# Substitutions in a nanobody against ribosomal protein bS6

The target is small ribosomal subunit protein bS6 from unclassified Candidatus Melainabacteria.

Target sequence: MQKAPVKNLYEALIIIKPNLSDDDIEKNISQVESAIKNYGGNIVRIEEPVRRKFTHKIKSFKEGYYISFLFNAPPESPNTLKRTLIISDDVLRHVVLRREN

Starting nanobody, numbered sequentially along the chain: QVQLVESGGGSVQAGGSLRLSCAASGTIKFVKNLGWFRQAPGKEREGVAALNTKSGSTYYADSVKGRFTVSLDNAKNTVYLQMNSLKPEDTALYYCAASFYSSVVTINPEYYNYWGQGTQVTVSA

Predicted structure:
């Protein structure tokens, strides 16, 4: 019997630029989905994008779209995902947290 | 917030047809999938049909393939379920649901974020 890979439940919250077109917002969501899948994960749920104002400016923006991704992935995936998000021009902030299974 | 309101349910004899409608409103611009689900008394909710709002791709449960057709009117933000050749086994409360998941057209209910109140379909022998 083959040993099953260890996967944990994670939540990734990204904040993207507010002045993106609807198509660009969709492209950003799809890029995160693809990254999670490429790193051995599977999406559980994507929450509705929500536009919210910041307490303090982030990279000269006063607001952004908040998008949450719930997914299962190997333990190394959060660091690999964070690296992908850091270099994205549209992503202002990100947090990846482990959730209870 | 997405609001979904189903209509078009009713009673028909076996072999008949019904068309269900689901009017979507609210923050619908990010909705990627619209789906139809059903639940008969004492049974689990099951997926019936789903449609991707951008590509138009569809997915159907095996039990309804060839009999049911899902479609979308973007101008009215309304998804339809045309149900033909109805059987008593199709009797159920039918729900419309919306999902922001963009990679796959799916009838798995765990991917759906918002749900309507349902419309009853009753098919008599």
């Amino acid at each position: 019997m083959q040993k099953a890979p260890v996967k944990n439940l994670y939540e990734a919250l990204i904040i993207i630029k507010p002045n993106l077109s609807d198509d660009d917002i969709e492209k950003n969501i799809s890029q995160v989905e693809s990254a999670i899948k490429n790193y051995g994960g599977n999406i559980v749920r994507i929450e509705e994008p929500v536009r919210r104002k910041f307490t303090h400016k982030i990279k000269s923006f006063k607001e952004g779209y908040y998008i949450s991704f719930l997914f299962n992935a190997p333990p190394e995936s959060p660091n690999t995902l964070k690296r992908t998000l850091i270099i994205s021009d549209d992503v202002l902030r990100h947090v990846v947290l482990r959730r209870e299974n | 917030q997405v609001q979904l309101v189903e209509s078009g349910g009713g009673s028909v004899q076996a072999g008949g047809s019904l068309r269900l409608s689901c009017a979507a409103s609210g923050t619908i611009k990010f909705v990627k999938n619209l789906g139809w689900f059903r639940q008969a008394p004492g049974k689990e909710r099951e997926g019936v049909a789903a449609l991707n709002t951008k590509s138009g791709s569809t997915y159907y449960a095996d039990s309804v393939k060839g009999r049911f057709t899902v479609s979308l009117d973007n101008a009215k933000n309304t998804v339809y379920l045309q149900m033909n050749s109805l059987k008593p086994e199709d009797t159920a409360l039918y729900y419309c649901a919306a999902s922001f998941y963009s990679s796959v057209v799916t009838i798995n209910p765990e991917y759906y974020n918002y749900w309507g109140q349902g419309t009853q379909v009753t098919v008599s022998a």

All structures and changes in binding described here are predicted, not measured.

## Round 1: Val104→Asp

How does Val104→Asp, in the binder's CDR3 loop, alter the predicted interaction?

Result: It leaves the interaction essentially unaltered. Neither valine nor aspartate keeps a steady contact with the target, which may be why the new charge matters little. The starting design remains the current lead.

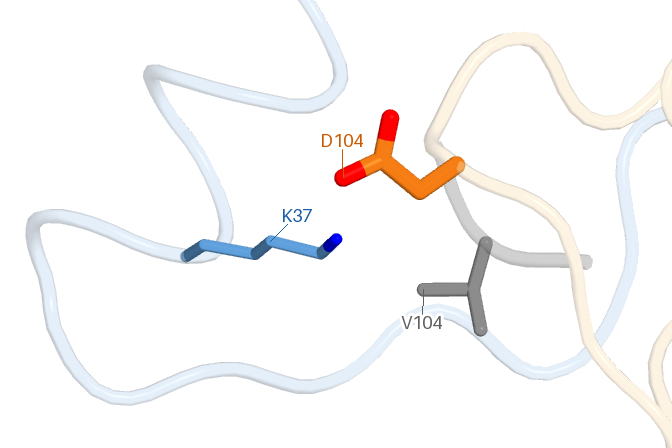
Val104→Asp near target Lys37, with the old side chain gray, the new one orange and the target blue. Throughout, dashed lines are the polar contacts of just the one model drawn; some don't hold up in repeat predictions, and the text doesn't count them.

## Round 2: Lys32→Arg/Tyr111→Thr

Does Lys32→Arg/Tyr111→Thr make the modelled binder less sticky?

Result: No, it becomes far stickier. In CDR1, Arg32 still rests against target Glu26 but lacks the lysine's salt bridge. In CDR3, Tyr111 lies against target Ile43 and Val44 and hydrogen-bonds to the Ile43 backbone, whereas threonine only grazes Val44 and Arg45.

These diminished contacts do not explain the gain, and neither substitution can be credited alone. Both enter the current lead.

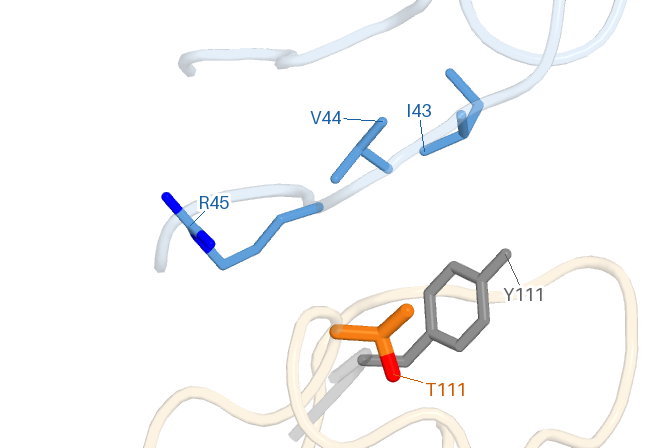
Tyr111→Thr beside target Ile43, Val44 and Arg45.

## Round 3: Thr111→Arg/Tyr114→Phe

Is Thr111→Arg/Tyr114→Phe deleterious to predicted binding?

Result: Yes, it is deleterious. Arg111 restores tyrosine-like contacts with target Ile43 and Val44. Phe114, also in CDR3, lacks the hydroxyl that bonds to target Glu48, and binder Ser102 loses its backbone bond to target Glu33. Either substitution could be responsible, and neither is kept.

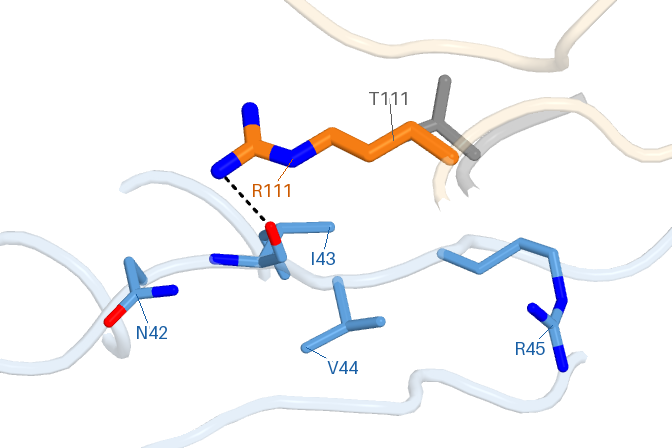
Thr111→Arg beside target Asn42, Ile43, Val44 and Arg45.

## Round 4: Ser103→Thr

After Ser103→Thr in CDR3, how well is the binder expected to bind?

Result: Probably about as well as before. Threonine retains a hydroxyl and the hydrogen bond to target Lys37, and adds a backbone bond to target Glu33. Binder Phe100 loses some packing while Tyr101 changes partners, so gains and losses may cancel. Serine stays.

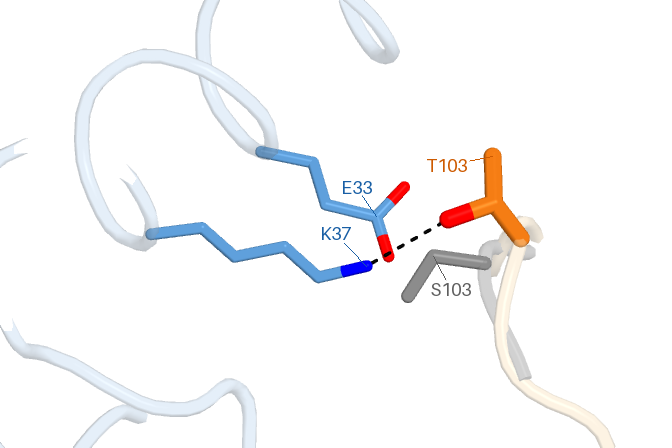
Ser103→Thr with target Glu33 and Lys37.

## Round 5: Ser103→Gly

Does Ser103→Gly lose or gain predicted affinity relative to the current lead?

Result: Neither. Glycine gives up the hydrogen bond to target Lys37 and makes only glancing contact with this helix. The bond seems to be worth little here, perhaps because water competes for it. The current lead is unchanged.

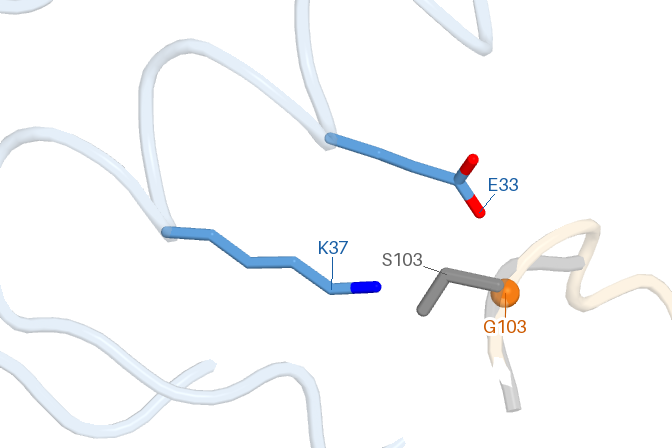
Ser103→Gly with target Glu33 and Lys37.

## Round 6: Ser102→Ala/Tyr114→Met

Is modelled complex formation favoured or disfavoured by Ser102→Ala/Tyr114→Met?

Result: Disfavoured. Ser102, in CDR3, bonds to target Glu33 through both backbone and side chain, and Tyr114 bonds to target Glu48. Neither replacement has a hydroxyl or holds a steady contact, so the binder lets go of two carboxylates at once. The pair is dropped.

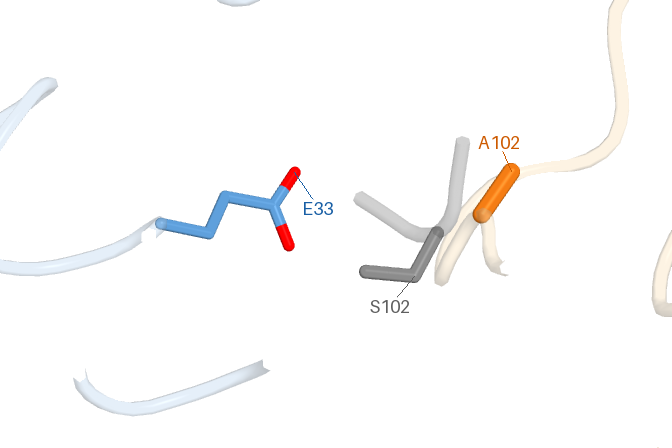
Ser102→Ala near target Glu33.

## Round 7: Ser102→Ala

How does Ser102→Ala alone alter the predicted interaction?

Result: The interaction is about the same. Alanine merely brushes target Glu33 and Ile46, so the serine's bonds appear dispensable. This points to Tyr114→Met as the likelier cause of the loss in round 6. Ser102 is retained.

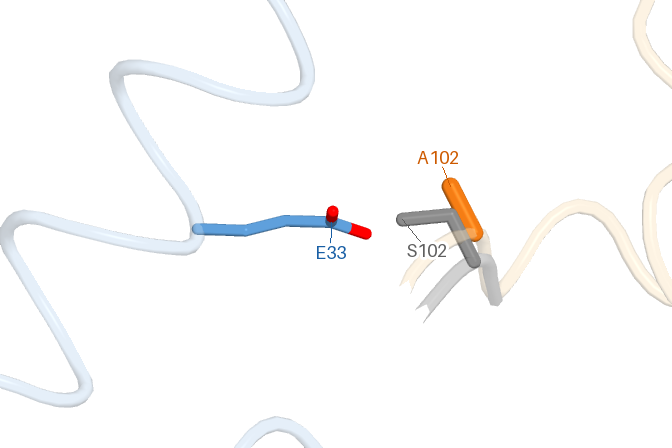
Ser102→Ala, made alone, near target Glu33.

## Round 8: Thr111→Leu

With Thr111→Leu, does the modelled binder become less sticky?

Result: Yes, less sticky. Leucine makes a contact with target Ile43 that threonine lacks, but binder Glu110 loses its packing against target Val44 and its backbone bond to Arg45. Binder Phe100 also leaves target Ile46. The larger, nonpolar side chain may displace the loop from this strand, outweighing new contacts by binder Phe30 and Tyr101. Threonine stays.

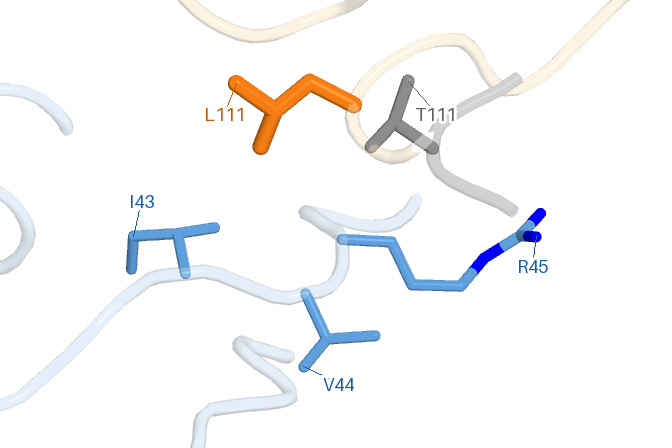
Thr111→Leu beside target Ile43, Val44 and Arg45.

## Round 9: Thr111→Asn

Is Thr111→Asn deleterious to predicted binding?

Result: No, it is neutral. In place of threonine's light touch, the amide hydrogen-bonds to the backbone of target Ile43 and Val44. A compact, uncharged polar residue seems to suit this strand, though the extra bonds bring no evident advantage. The current lead stands.

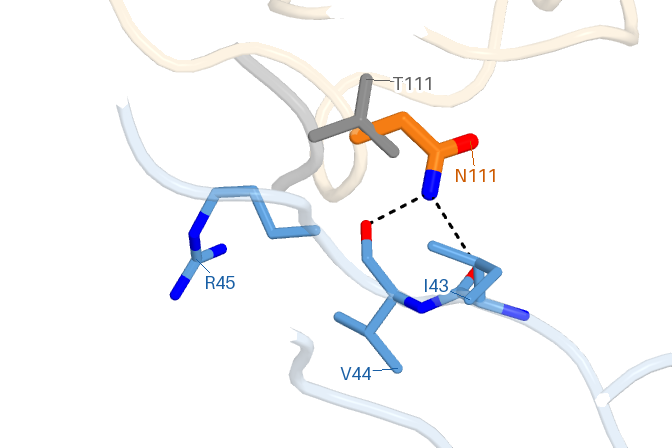
Thr111→Asn beside target Ile43, Val44 and Arg45.

## Round 10: Thr27→Tyr/Ser102→Phe

After Thr27→Tyr/Ser102→Phe, how well is the binder expected to bind?

Result: Probably about as well as before. In CDR1, Tyr27 trades a hydrogen bond to target Glu48 for packing against Glu48 and Pro49 and a bond to the Pro49 backbone. Phe102 exchanges its bonds to target Glu33 for packing against Ile29 and Glu33. The added surface may offset the lost bonds. Neither substitution is adopted.

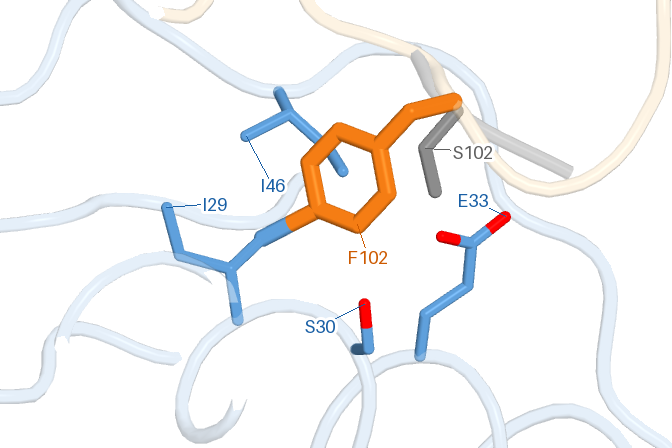
Ser102→Phe among target Ile29, Ser30, Glu33 and Ile46.

## Round 11: Val104→Asp

Does Val104→Asp, now made in the design carrying Arg32 and Thr111, lose or gain predicted affinity?

Result: It gains affinity. Aspartate, like valine, only skims target Lys37, but binder Tyr101 now lies against that lysine and hydrogen-bonds to it. Binder Phe30 also reaches target Asp22.

The benefit may come from a shift in the loop or longer-range attraction to the lysine. Since the same substitution is neutral in round 1, its effect appears to depend on context. Asp104 joins the current lead.

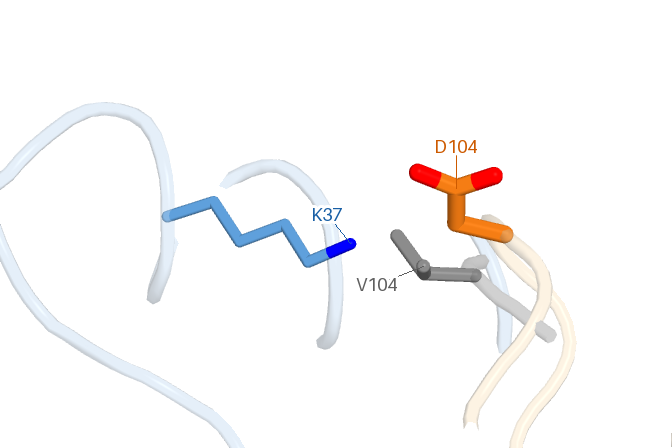
Val104→Asp near target Lys37.

## Round 12: Ser102→Arg/Ser103→His

Is modelled complex formation favoured or disfavoured by Ser102→Arg/Ser103→His?

Result: Disfavoured. Arg102 abandons target Glu33 for the backbone of Ile43 and Val44, while His103 keeps a bond to Glu33 but loses Lys37. Binder Tyr101 gains packing, yet in CDR1, Phe30 leaves target Ile25 and Pro49 and Arg32 leaves Glu26. The pair may shift how the binder sits, and it is discarded.

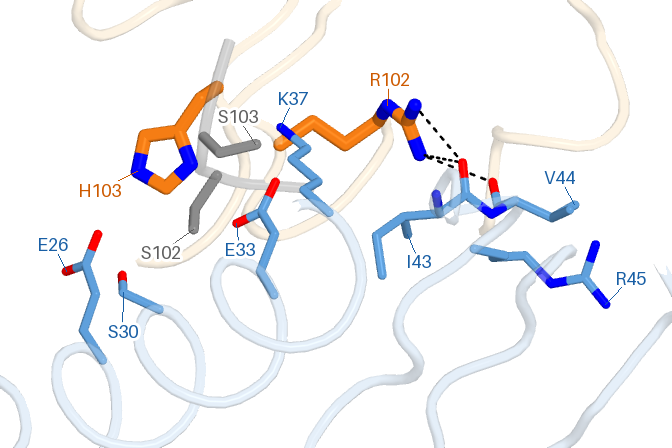
Ser102→Arg/Ser103→His with target Glu33, Lys37, Ile43 and Val44.

## Round 13: Ser102→Gly

How does Ser102→Gly alter the predicted interaction?

Result: The interaction is diminished. The bonds to target Glu33 disappear, and binder Phe30, Arg32 and Phe100 each lose a contact. Alanine sheds the same bonds without penalty in an earlier lead, so glycine's flexibility is a likelier cause than the missing hydroxyl. Serine stays.

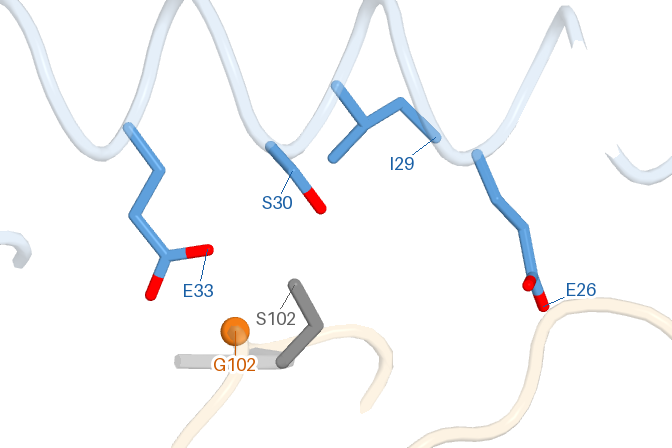
Ser102→Gly near target Glu26, Ile29, Ser30 and Glu33.

## Round 14: Ser103→Gly/Glu110→Asp

Does Ser103→Gly/Glu110→Asp make the modelled binder less sticky?

Result: Yes, less sticky. Gly103 keeps the backbone bond to target Glu33 but loses serine's side-chain bonds to Glu33 and Lys37, and binder Tyr101 no longer packs against Lys37. The shorter Asp110 preserves the backbone bond to target Arg45.

Glycine is tolerated in round 5, but the current lead has since changed, so either substitution could carry the cost. Neither is kept.

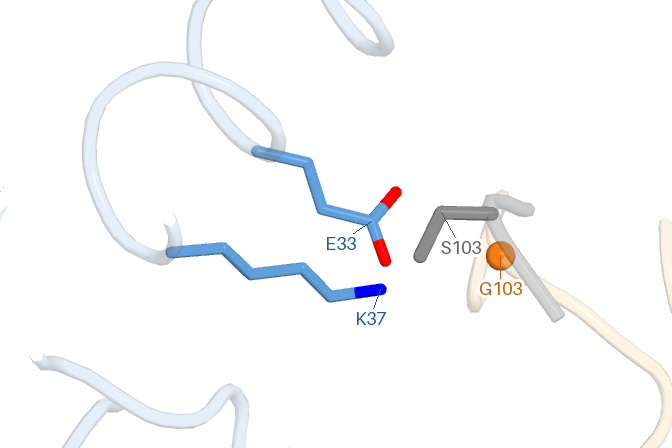
Ser103→Gly with target Glu33 and Lys37.

## Round 15: Thr27→Lys/Thr111→Glu

Is Thr27→Lys/Thr111→Glu deleterious to predicted binding?

Result: Yes, severely. Lys27 replaces a hydrogen bond to target Glu48 with a salt bridge, Glu111 remains at the fringe of target Ile43 and Val44, and binder Phe100 loses target Pro49. These contacts scarcely account for so large a drop. An unpaired carboxylate beside nonpolar residues may be costly, but the two effects cannot be separated. Both threonines stay.

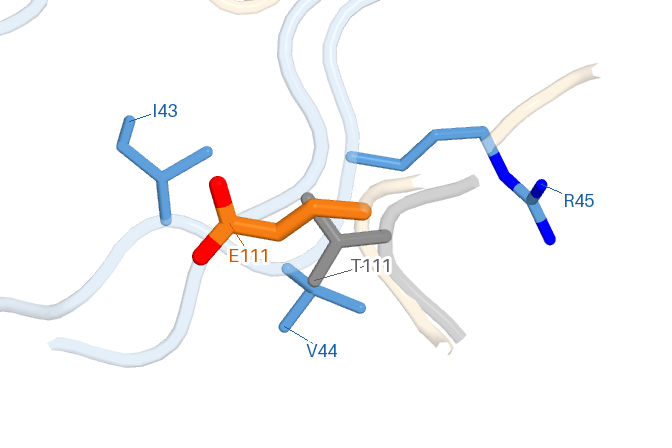
Thr111→Glu beside target Ile43, Val44 and Arg45.

## Round 16: Phe100→Asp/Ser102→Ala

After Phe100→Asp/Ser102→Ala, how well is the binder expected to bind?

Result: Probably far less well, and its position on the target becomes too uncertain to assign contacts. In the current lead, CDR3's Phe100 covers target Ile46, Glu47, Glu48 and Pro49, while Ser102 bonds to Glu33.

Ser102→Ala alone is neutral in an earlier lead, so suspicion falls on Asp100, which removes the ring and would bring negative charge beside two target glutamates. The variant is dropped.

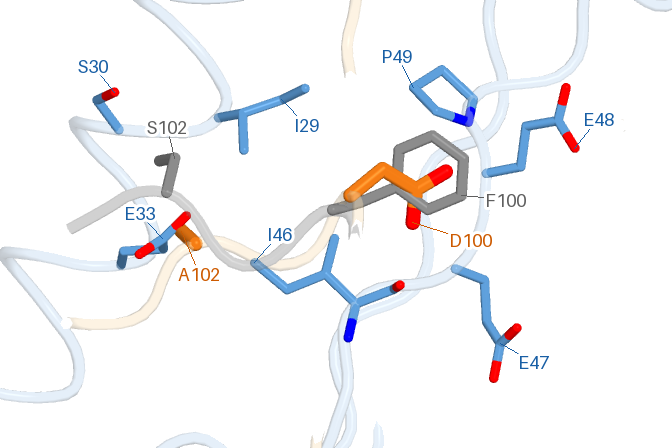
Phe100→Asp/Ser102→Ala laid onto the earlier design's pose, with target Glu33 and Ile46 to Pro49.

## Round 17: Arg32→Lys/Ser103→Tyr

Does Arg32→Lys/Ser103→Tyr lose or gain predicted affinity relative to the current lead?

Result: It gains affinity. Tyr103 keeps the backbone bond to target Glu33 and replaces serine's side-chain bonds with packing along Glu33, Ser34 and Lys37, displacing binder Tyr101 from Lys37. Lys32 packs against target Glu26 and forms a salt bridge with it, as Arg32 does in the current lead. In CDR2, Lys54 switches from target Glu26 to Ser30.

Broader coverage of the helix is a plausible explanation, though neither substitution is tested alone. Both are carried forward.

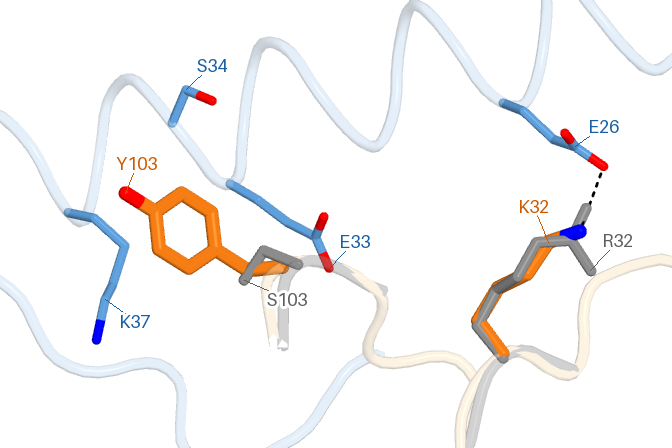
Arg32→Lys/Ser103→Tyr with target Glu26, Glu33, Ser34 and Lys37.

## Round 18: Phe100→Trp/Glu110→Phe

Is modelled complex formation favoured or disfavoured by Phe100→Trp/Glu110→Phe?

Result: Strongly disfavoured. Trp100 gains target Ile29 but loses Glu47, and binder Phe30 loses target Pro49. Phe110 keeps the backbone bond to target Arg45 and extends its packing from Val44 to Arg45 and Leu70. Crowding, or the loss of negative charge near Arg45, may outweigh the added surface, but the contacts do not settle it. Neither substitution is kept.

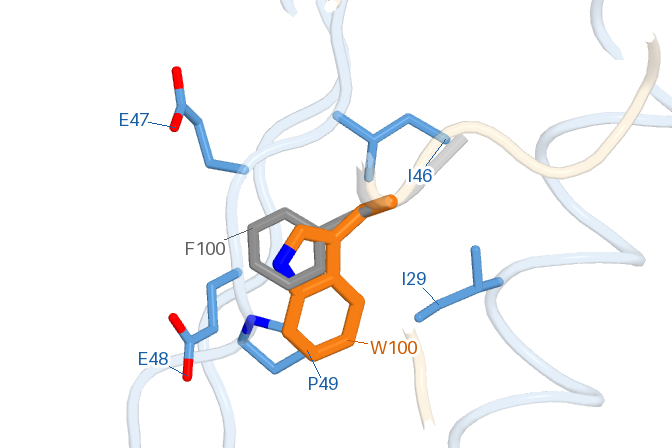
Phe100→Trp among target Ile29 and Ile46 to Pro49.

## The final design

The best design is that of round 17, predicted to bind far better than the start and with a confidently modelled interface. It carries Ser103→Tyr/Val104→Asp/Tyr111→Thr, with position 32 back to lysine.

Final sequence: QVQLVESGGGSVQAGGSLRLSCAASGTIKFVKNLGWFRQAPGKEREGVAALNTKSGSTYYADSVKGRFTVSLDNAKNTVYLQMNSLKPEDTALYYCAASFYSYDVTINPETYNYWGQGTQVTVSA

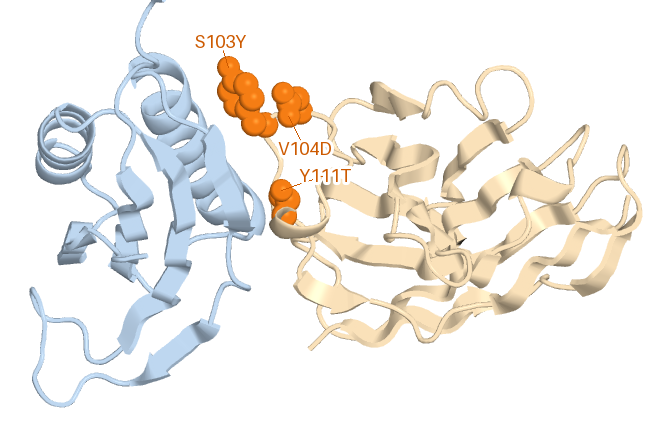
The final complex, with the target pale blue, the binder pale orange and the side chains that differ from the start as orange spheres.

## What the predictions favour

At the target's Ile46 to Pro49, the predictions favour phenylalanine at binder position 100, with Tyr114 and Thr27 offering hydroxyls to target Glu48. Along the target's Ile43 to Arg45, they favour a small, neutral polar residue at 111, threonine or asparagine, beside Glu110.

On the target helix, the favoured binder lays Tyr103 across Glu33, Ser34 and Lys37, with Asp104 nearby. Position 102 tolerates serine or alanine. Binder Lys29 and Lys32 pair with target Asp22 and Glu26, and Phe30 covers target Ile25 and Pro49, although positions 29 and 30 are never varied.

The clearest things to avoid are glycine at 102 and leucine at 111. Paired substitutions also argue, less directly, against aspartate or tryptophan at 100, replacing Glu110 or Tyr114, and charge at 111. Extra contacts alone are a poor guide to predicted binding on this target.